Mutating a minibinder against a DUF2059 domain-containing protein

The target is a DUF2059 domain-containing protein from Gammaproteobacteria.

Target sequence: MKNLRKFIVVALLVASPISGMAADKQEVVDRLLEVMKVEKQLSGGFEAMTPVIEQLANNLQLNATEKEELVNIYRDWFINDINRQNIIVEMGALYSQAFSQQEIELMIEFYATPVGQKLVEKSPALMQAGAQLGMQEAERAQPKLIETLTPFLEKHQIQ

Starting binder sequence: SKKRRIRLRAFRILLRIQEKLFKEFKKIFKDFEKKVEEDDDFSSFSKFFLANSALYGIYLFPFLLQFVVKNFDSVVEILEKSE

Modelled complex:
Amino acid sequence: MKNLRKFIVVALLVASPISGMAADKQEVVDRLLEVMKVEKQLSGGFEAMTPVIEQLANNLQLNATEKEELVNIYRDWFINDINRQNIIVEMGALYSQAFSQQEIELMIEFYATPVGQKLVEKSPALMQAGAQLGMQEAERAQPKLIETLTPFLEKHQIQ
Amino acid sequence: SKKRRIRLRAFRILLRIQEKLFKEFKKIFKDFEKKVEEDDDFSSFSKFFLANSALYGIYLFPFLLQFVVKNFDSVVEILEKSE
């Protein structure tokens, strides 16, 4: 859906006289995303990929020229093919749909505190570390899952 | 070289598996999103999770690339034995 942002803007402009309340909620939602530094968090995603891309290049035994080409493929994809502004618009719509204006105002109040901003700052690293912990535990537990899945797959003639 | 060819095959296989896993995750999130929209009693945690899913999605990609790297030697070993 290439024009979802345009639909959202048009819908807000066509709203009734009560649209002042919808416009007010939109301002509150925009403020929430600003205090959460969503745009900055989205922009940081490529830097998180760099160490892994280097490991991949080593696994593929790429020379320096080939490694640079691989890195540029991922960089160009992240910069040019991921529409970060559209993600911000869609996140705003989700917050607006999921929460009342009052609830969003409470979130803004929290995120504006020193601990709220610290959470925002630490969030990318915590998400990465948390994903790593989940992956490690899944790997440790995987043999047991395979052991119990095998009879299920055979019973239902799946593979 | 033969060694490089096998490693490139392993990479392509792992990318196809990653793509397939991503499609299944996307399907699950889409079903979850639909349930959130249809249920007025939906929990605050689930609403918060849905609203932040875009941030989780952007950081999912380094995680999935780590899956490729983690399983690389295993796939190479399988391919070497099959040749």

Every structure and effect reported here comes from computational prediction, not measurement.

Mutant 1, with Ser44→Phe and Lys47→Arg in the binder's second helix, is evaluated against the start, and the predicted effect is favorable. Ser44 only grazes target Phe99, whereas Phe44 lies against both Phe99 and Met107. Arg47 stays on target Phe99 but leaves Ala98. Covering a hydrophobic patch probably helps, though the mutations are not separated. This becomes the current lead.

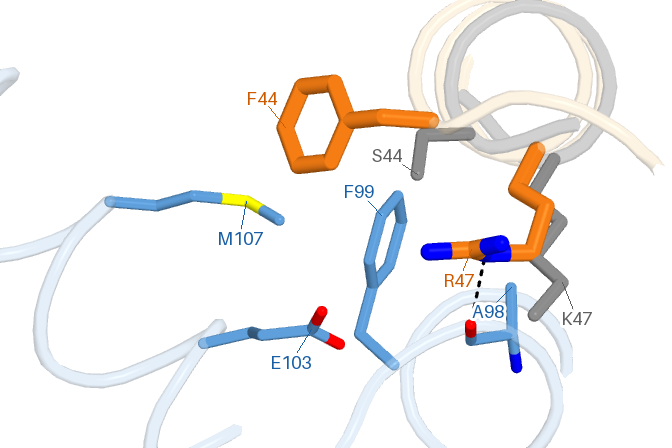
Ser44→Phe and Lys47→Arg, with old side chains gray, new ones orange, and target Ala98, Phe99, Glu103 and Met107 blue. These views use one predicted model apiece and draw its polar contacts as dashes; the text goes by what most predictions agree on, which may be fewer bonds.

Mutant 2, Phe11→Tyr in the first helix and Tyr59→Trp in the second, is flagged for a predicted affinity loss. Tyr11 keeps target Leu56 and Leu60 and adds a hydrogen bond to Tyr74. Trp59 reaches target Gln128 but gives up Gly44, Gly45, Ala48 and a hydrogen bond to the Gln41 backbone. The larger ring may fit poorly there.

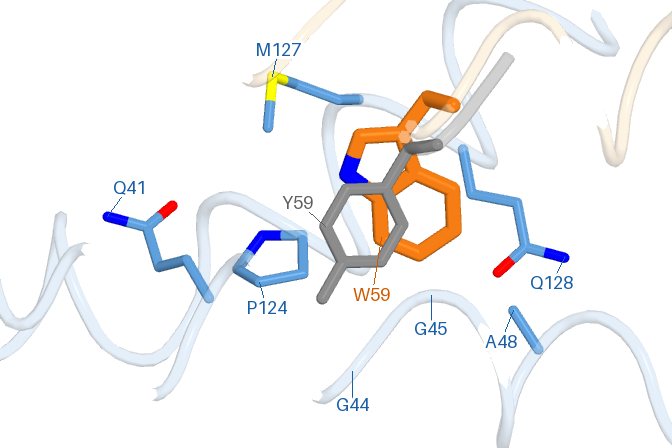
Tyr59→Trp with target Gln41, Gly44, Pro124, Met127 and Gln128.

Mutant 3, Arg47→Phe and Gln66→Trp in the second helix, is modelled as a far worse binder than the current lead. Arg47 and Gln66 meet target Phe99 and Val52, respectively. The mutant cannot be placed reliably on the target, so contacts offer no explanation.

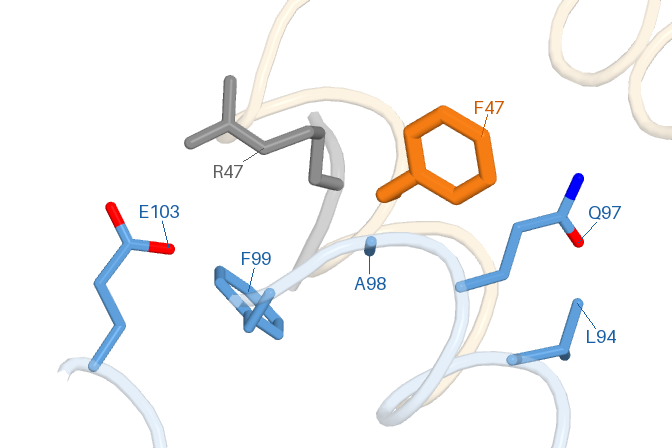
Arg47→Phe with target Ala98, Phe99 and Glu103.

Mutant 4, Phe11→Tyr and Phe63→Asn, shows a computed loss in affinity. Tyr11 again bonds to target Tyr74. Asn63 keeps target Ala131 but trades Met135 for a hydrogen bond to Gln132. The new polar contacts may not repay the loss of an aromatic ring against methionine.

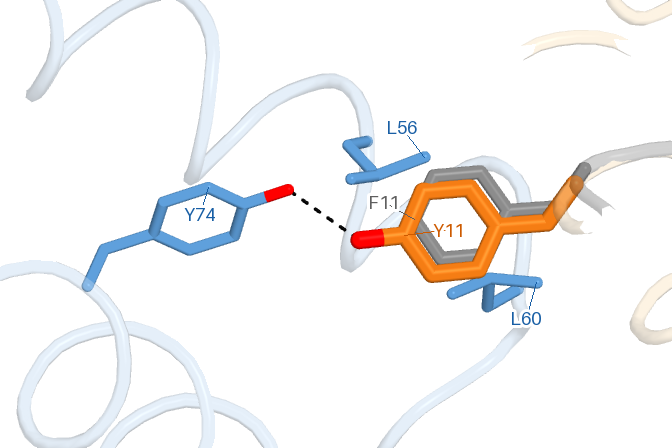
Phe11→Tyr with target Leu56, Leu60 and Tyr74.

Mutant 5, Phe44→Val alone, is predicted to reduce affinity. Valine loses target Met107 and only brushes Phe99. This isolates the value of Phe44 and suggests that the position needs reach as well as hydrophobicity.

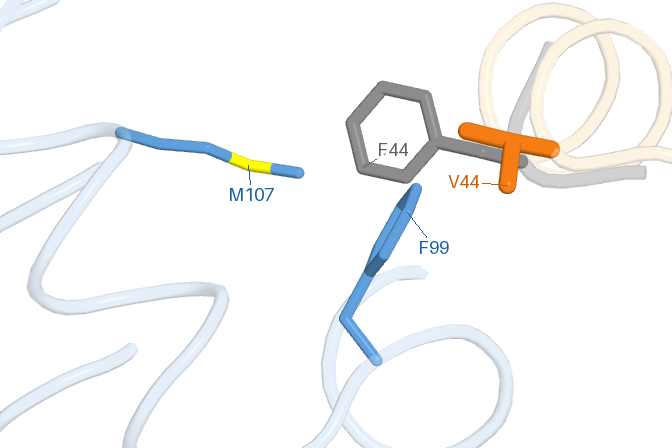
Phe44→Val with target Phe99 and Met107.

In mutant 6, under Pro62→His and Lys70→Gln, predicted binding is worse. His62 keeps target Ala48 and Met49, bonds to the Ala48 backbone and reaches Gln128, while binder Tyr59 loses its bond to target Gln41. Neutral Gln70 drops the salt bridge to target Glu139. Crowding or the missing charge could be responsible.

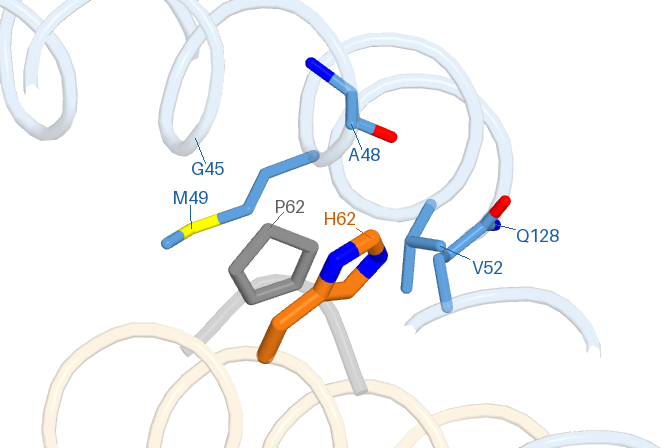
Pro62→His with target Ala48, Met49, Val52 and Gln128.

Mutant 7 pairs Phe48→Ile with Pro62→His, and the computed verdict is strongly unfavorable. In the current lead, Phe48 rests on target Tyr95, and Pro62 on target Ala48 and Met49. No dependable arrangement emerges for the mutant, so the cause is unclear, though both designs containing His62 fare poorly.

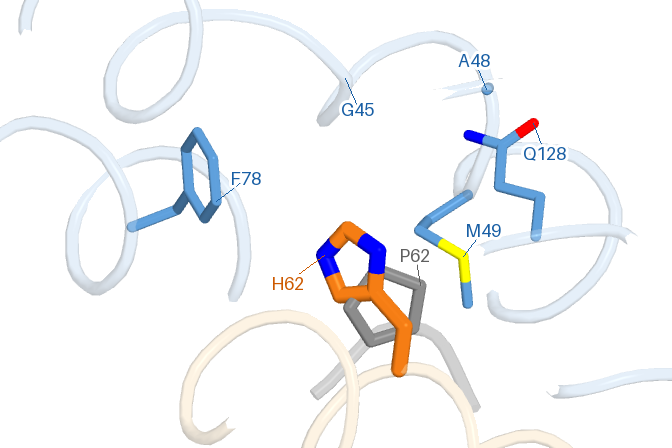
Pro62→His with target Gly45, Ala48, Met49 and Phe78.

Mutant 8, Glu37→Leu in the first helix and Ile58→Phe in the second, is flagged for a large predicted affinity gain. Glu37 hardly reaches target Gln97, whereas Leu37 settles against Gln97 and Ala98. Phe58 keeps target Leu42, Phe78 and Ile82 and exchanges Ile87 for Arg84. Binder Tyr59 now bonds to the target's Gln41 side chain and, through its own backbone, to Gln128. Fuller nonpolar packing at either site could explain the gain. Both mutations are carried into the current lead.

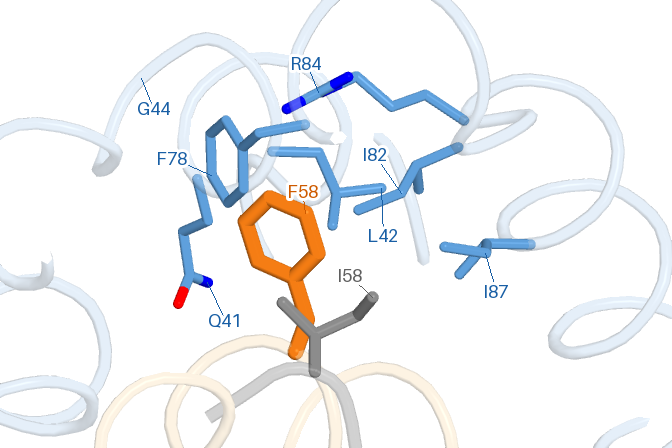
Ile58→Phe with target Leu42, Phe78, Ile82, Arg84 and Ile87.

Mutant 9, Arg47→His and Tyr59→Asn, is expected to be a far worse binder. His47 gains contacts, including hydrogen bonds to target Tyr95 and Tyr111, but binder Phe44 leaves its hydrophobic patch. Asn59 retains target Met127 while losing Gln41, Pro124 and Gln128. The new bonds apparently cannot make up for these losses.

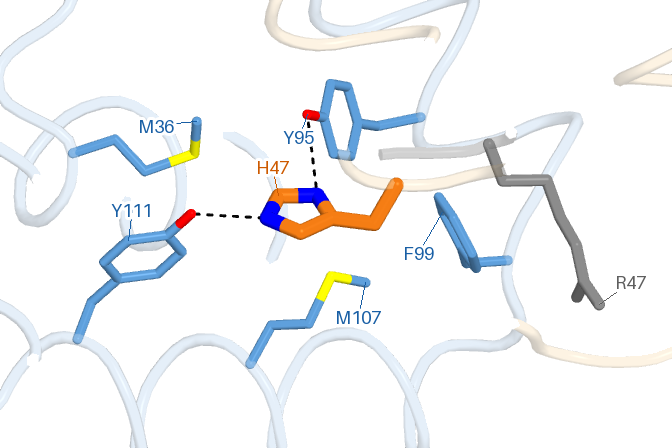
Arg47→His, with the old binder laid onto the new pose, beside target Met36, Tyr95, Phe99, Met107 and Tyr111.

Mutant 10, Tyr56→Ile and Pro62→Val, gives a loss in modelled affinity. Tyr56 leans on target Met127, but Ile56 finds no steady partner. Val62 keeps target Met49 and loses Ala48. Reduced coverage at either position may account for the result.

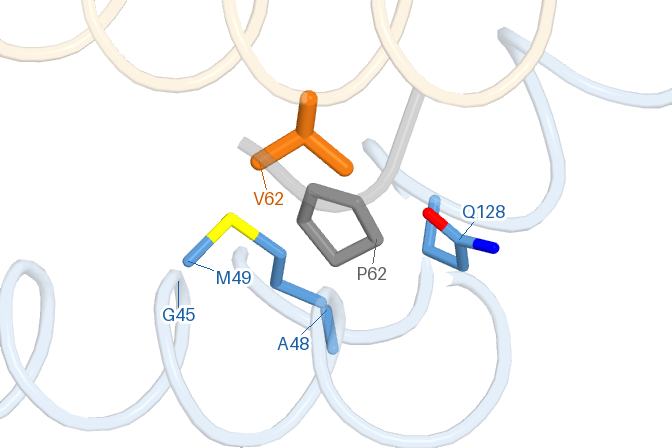
Pro62→Val with target Gly45, Ala48, Met49 and Gln128.

Mutant 11, Pro62→Tyr and Leu65→Thr, is computed to lower affinity. Tyr62 leaves target Ala48 and reaches Val52 and Gln128. The smaller, polar Thr65 touches target Met49 and Val52 but loses Ile53 and Tyr74. Leucine likely suits that nonpolar surface better, although bulk at binder position 62 may also cost something.

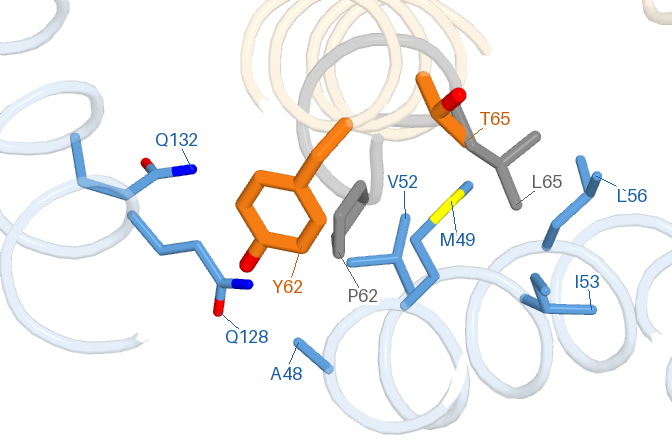
Pro62→Tyr and Leu65→Thr with target Ala48, Met49, Val52, Ile53 and Gln128.

In mutant 12, under Leu55→Val and Phe63→Ser, binding is expected to be worse. Val55 keeps target Met91 but loses Gln41 and Leu42. Phe63 spreads across target Gln128, Ala131, Gln132 and Met135, a surface that serine merely skims. Both mutations remove packing, which plausibly explains the decline.

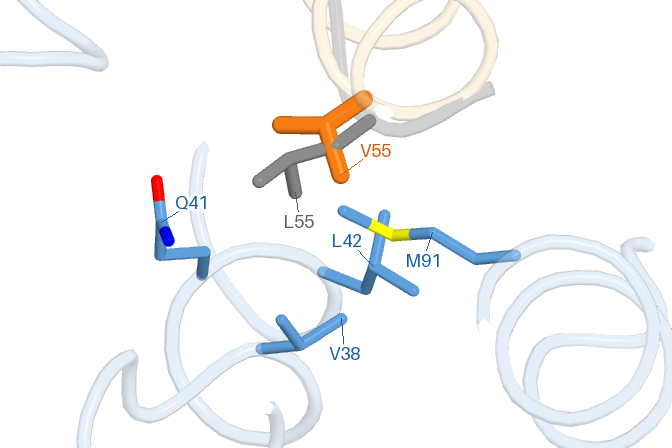
Leu55→Val with target Val38, Gln41, Leu42 and Met91.

Mutant 13 carries Phe61→Leu alone, and the predicted effect on binding is favorable. Phe61 touches target Met49 and Trp77, while Leu61 sits against Trp77 and Phe78. A smaller aliphatic side chain seems to fit beside these rings better. This becomes the current lead.

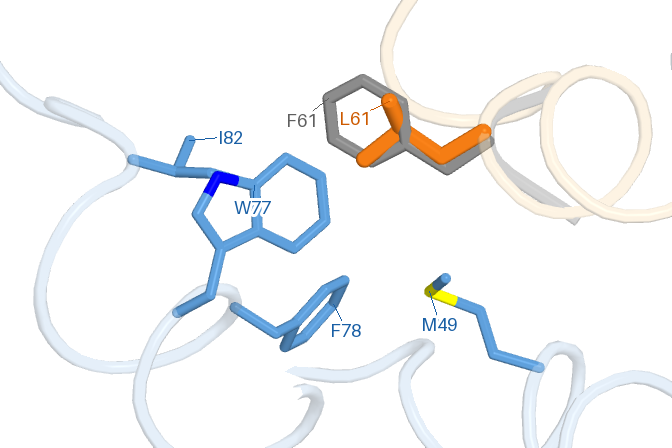
Phe61→Leu with target Met49, Trp77, Phe78 and Ile82.

Mutant 14, Leu55→Ala and Tyr59→Phe, is flagged as roughly neutral for predicted affinity. Ala55 keeps only target Met91. Phe59 loses the hydroxyl's bond to target Gln41 but retains most ring contacts and the backbone bond to target Gln128. The ring may therefore matter more than the hydroxyl. Tolerance of alanine at binder position 55 also points to Phe63→Ser as the likelier problem in mutant 12. Neither mutation is kept.

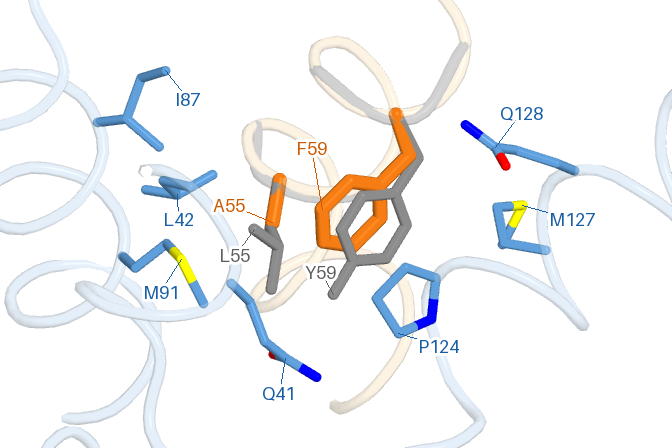
Tyr59→Phe and Leu55→Ala with target Gln41, Leu42, Met91, Pro124 and Met127.

Mutant 15, Tyr56→Trp and Leu61→Val, is modelled to bind about as well as the current lead. Trp56 preserves the contact with target Met127, and Val61 keeps target Trp77 and Phe78 while adding Ile82. Each replacement seems able to do its predecessor's job. The current lead is unchanged.

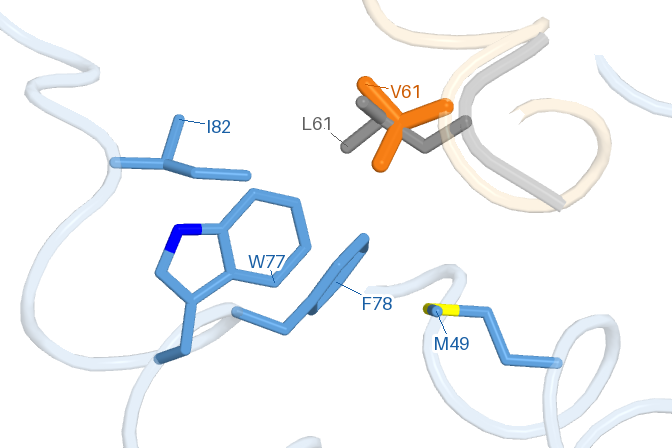
Leu61→Val with target Met49, Trp77, Phe78 and Ile82.

Mutant 16, Arg47→Pro and Phe58→Ile, shows a large computed loss in affinity. In the current lead, Arg47 touches target Phe99, bonds to the Ala98 backbone and forms a salt bridge with Glu103. Proline loses these interactions and may distort the helix, and binder Phe44 comes off its patch. Ile58 trades target Arg84 back for Ile87. The share of each mutation is unresolved.

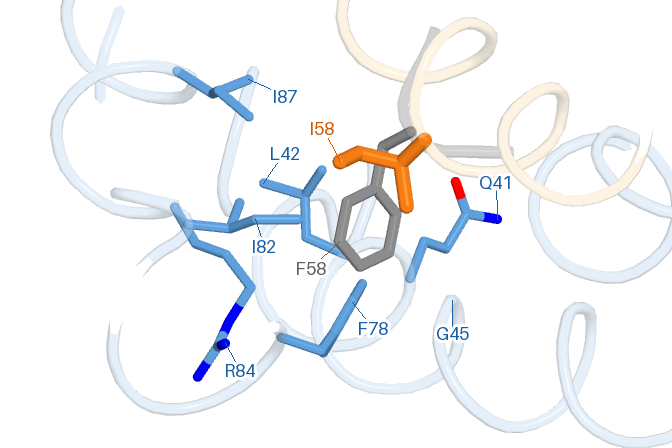
Phe58→Ile with target Leu42, Phe78, Ile82, Arg84 and Ile87.

Mutant 17, Phe58→Trp and Leu61→Pro, is predicted to weaken binding. Trp58 keeps the old contacts and adds target Ile87 and hydrogen bonds to the Gln41 and Gly44 backbones. Pro61 leaves target Trp77 and Phe78 for Met49. That loss, or strain from a proline next to binder Pro62, may outweigh anything tryptophan adds.

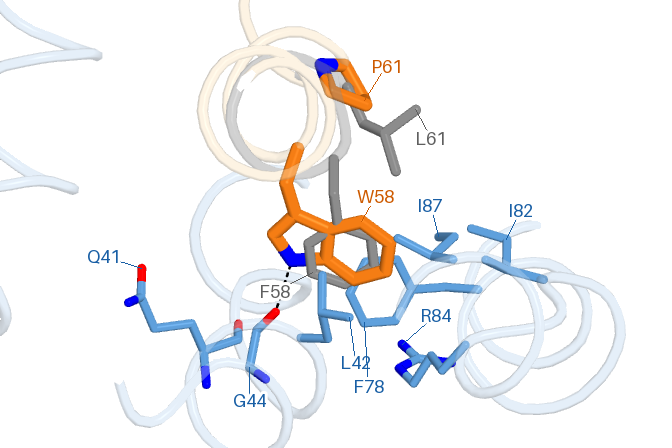
Phe58→Trp and Leu61→Pro with target Gln41, Gly44, Phe78, Ile82 and Arg84.

In mutant 18, under Ala51→Leu and Leu65→Val, predicted binding is far worse. Leu51 keeps target Leu94 but exchanges Tyr95 for Ala98, and binder Leu50 and Asn52 lose their packing against target Leu94 and Tyr95. Val65 keeps its predecessor's partners and adds target Leu56. Crowding at binder position 51 seems the likelier cause, though it is not isolated.

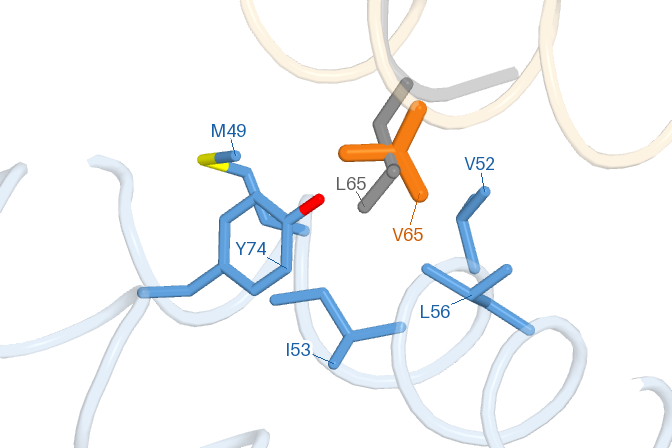
Leu65→Val with target Val52, Ile53, Leu56 and Tyr74.

The best design overall is mutant 13, which carries Glu37→Leu, Ser44→Phe, Lys47→Arg, Ile58→Phe and Phe61→Leu. It is predicted to bind far better than the start, and its interface is modelled with confidence.

Final binder sequence: SKKRRIRLRAFRILLRIQEKLFKEFKKIFKDFEKKVLEDDDFSFFSRFFLANSALYGFYLLPFLLQFVVKNFDSVVEILEKSE

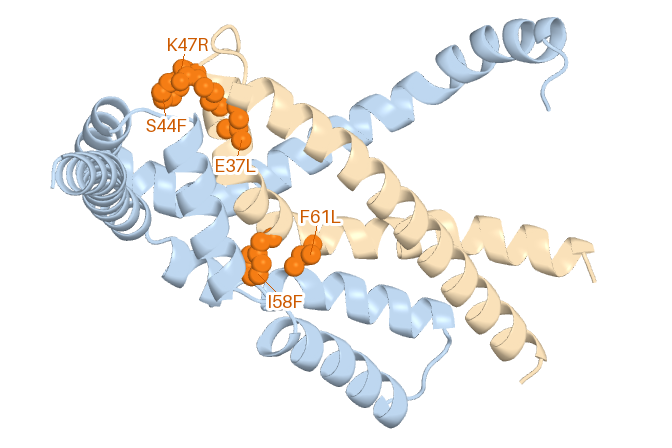
The whole final complex, with the target pale blue, the binder pale orange, and side chains that differ from the start as orange spheres.

The predictions favor a largely hydrophobic interface carried by the binder's second helix, with side-chain size matched to each site. The clearest evidence comes from single mutations: phenylalanine at binder position 44 reaches target Phe99 and Met107, and leucine at 61 fits against target Trp77 and Phe78. Binder Leu37, on target Gln97 and Ala98, and binder Phe58, among target Leu42, Phe78, Ile82 and Arg84, are strongly favored as a pair.

Paired mutations more tentatively support aromatic rings at binder positions 56, 59 and 63, facing the target stretch from Pro124 to Met135. They also favor keeping the binder's small Ala51, compact Pro62 and nonpolar Leu65, with Arg47 and Lys70 opposite target Glu103 and Glu139. Binder position 55 and the Tyr59 hydroxyl appear more forgiving. The predictions disfavor designs with small polar residues at binder positions 59 or 63, added bulk at 51 or 62, or new prolines at 47 or 61. Extra hydrogen bonds do not rescue the mutants that give up established packing.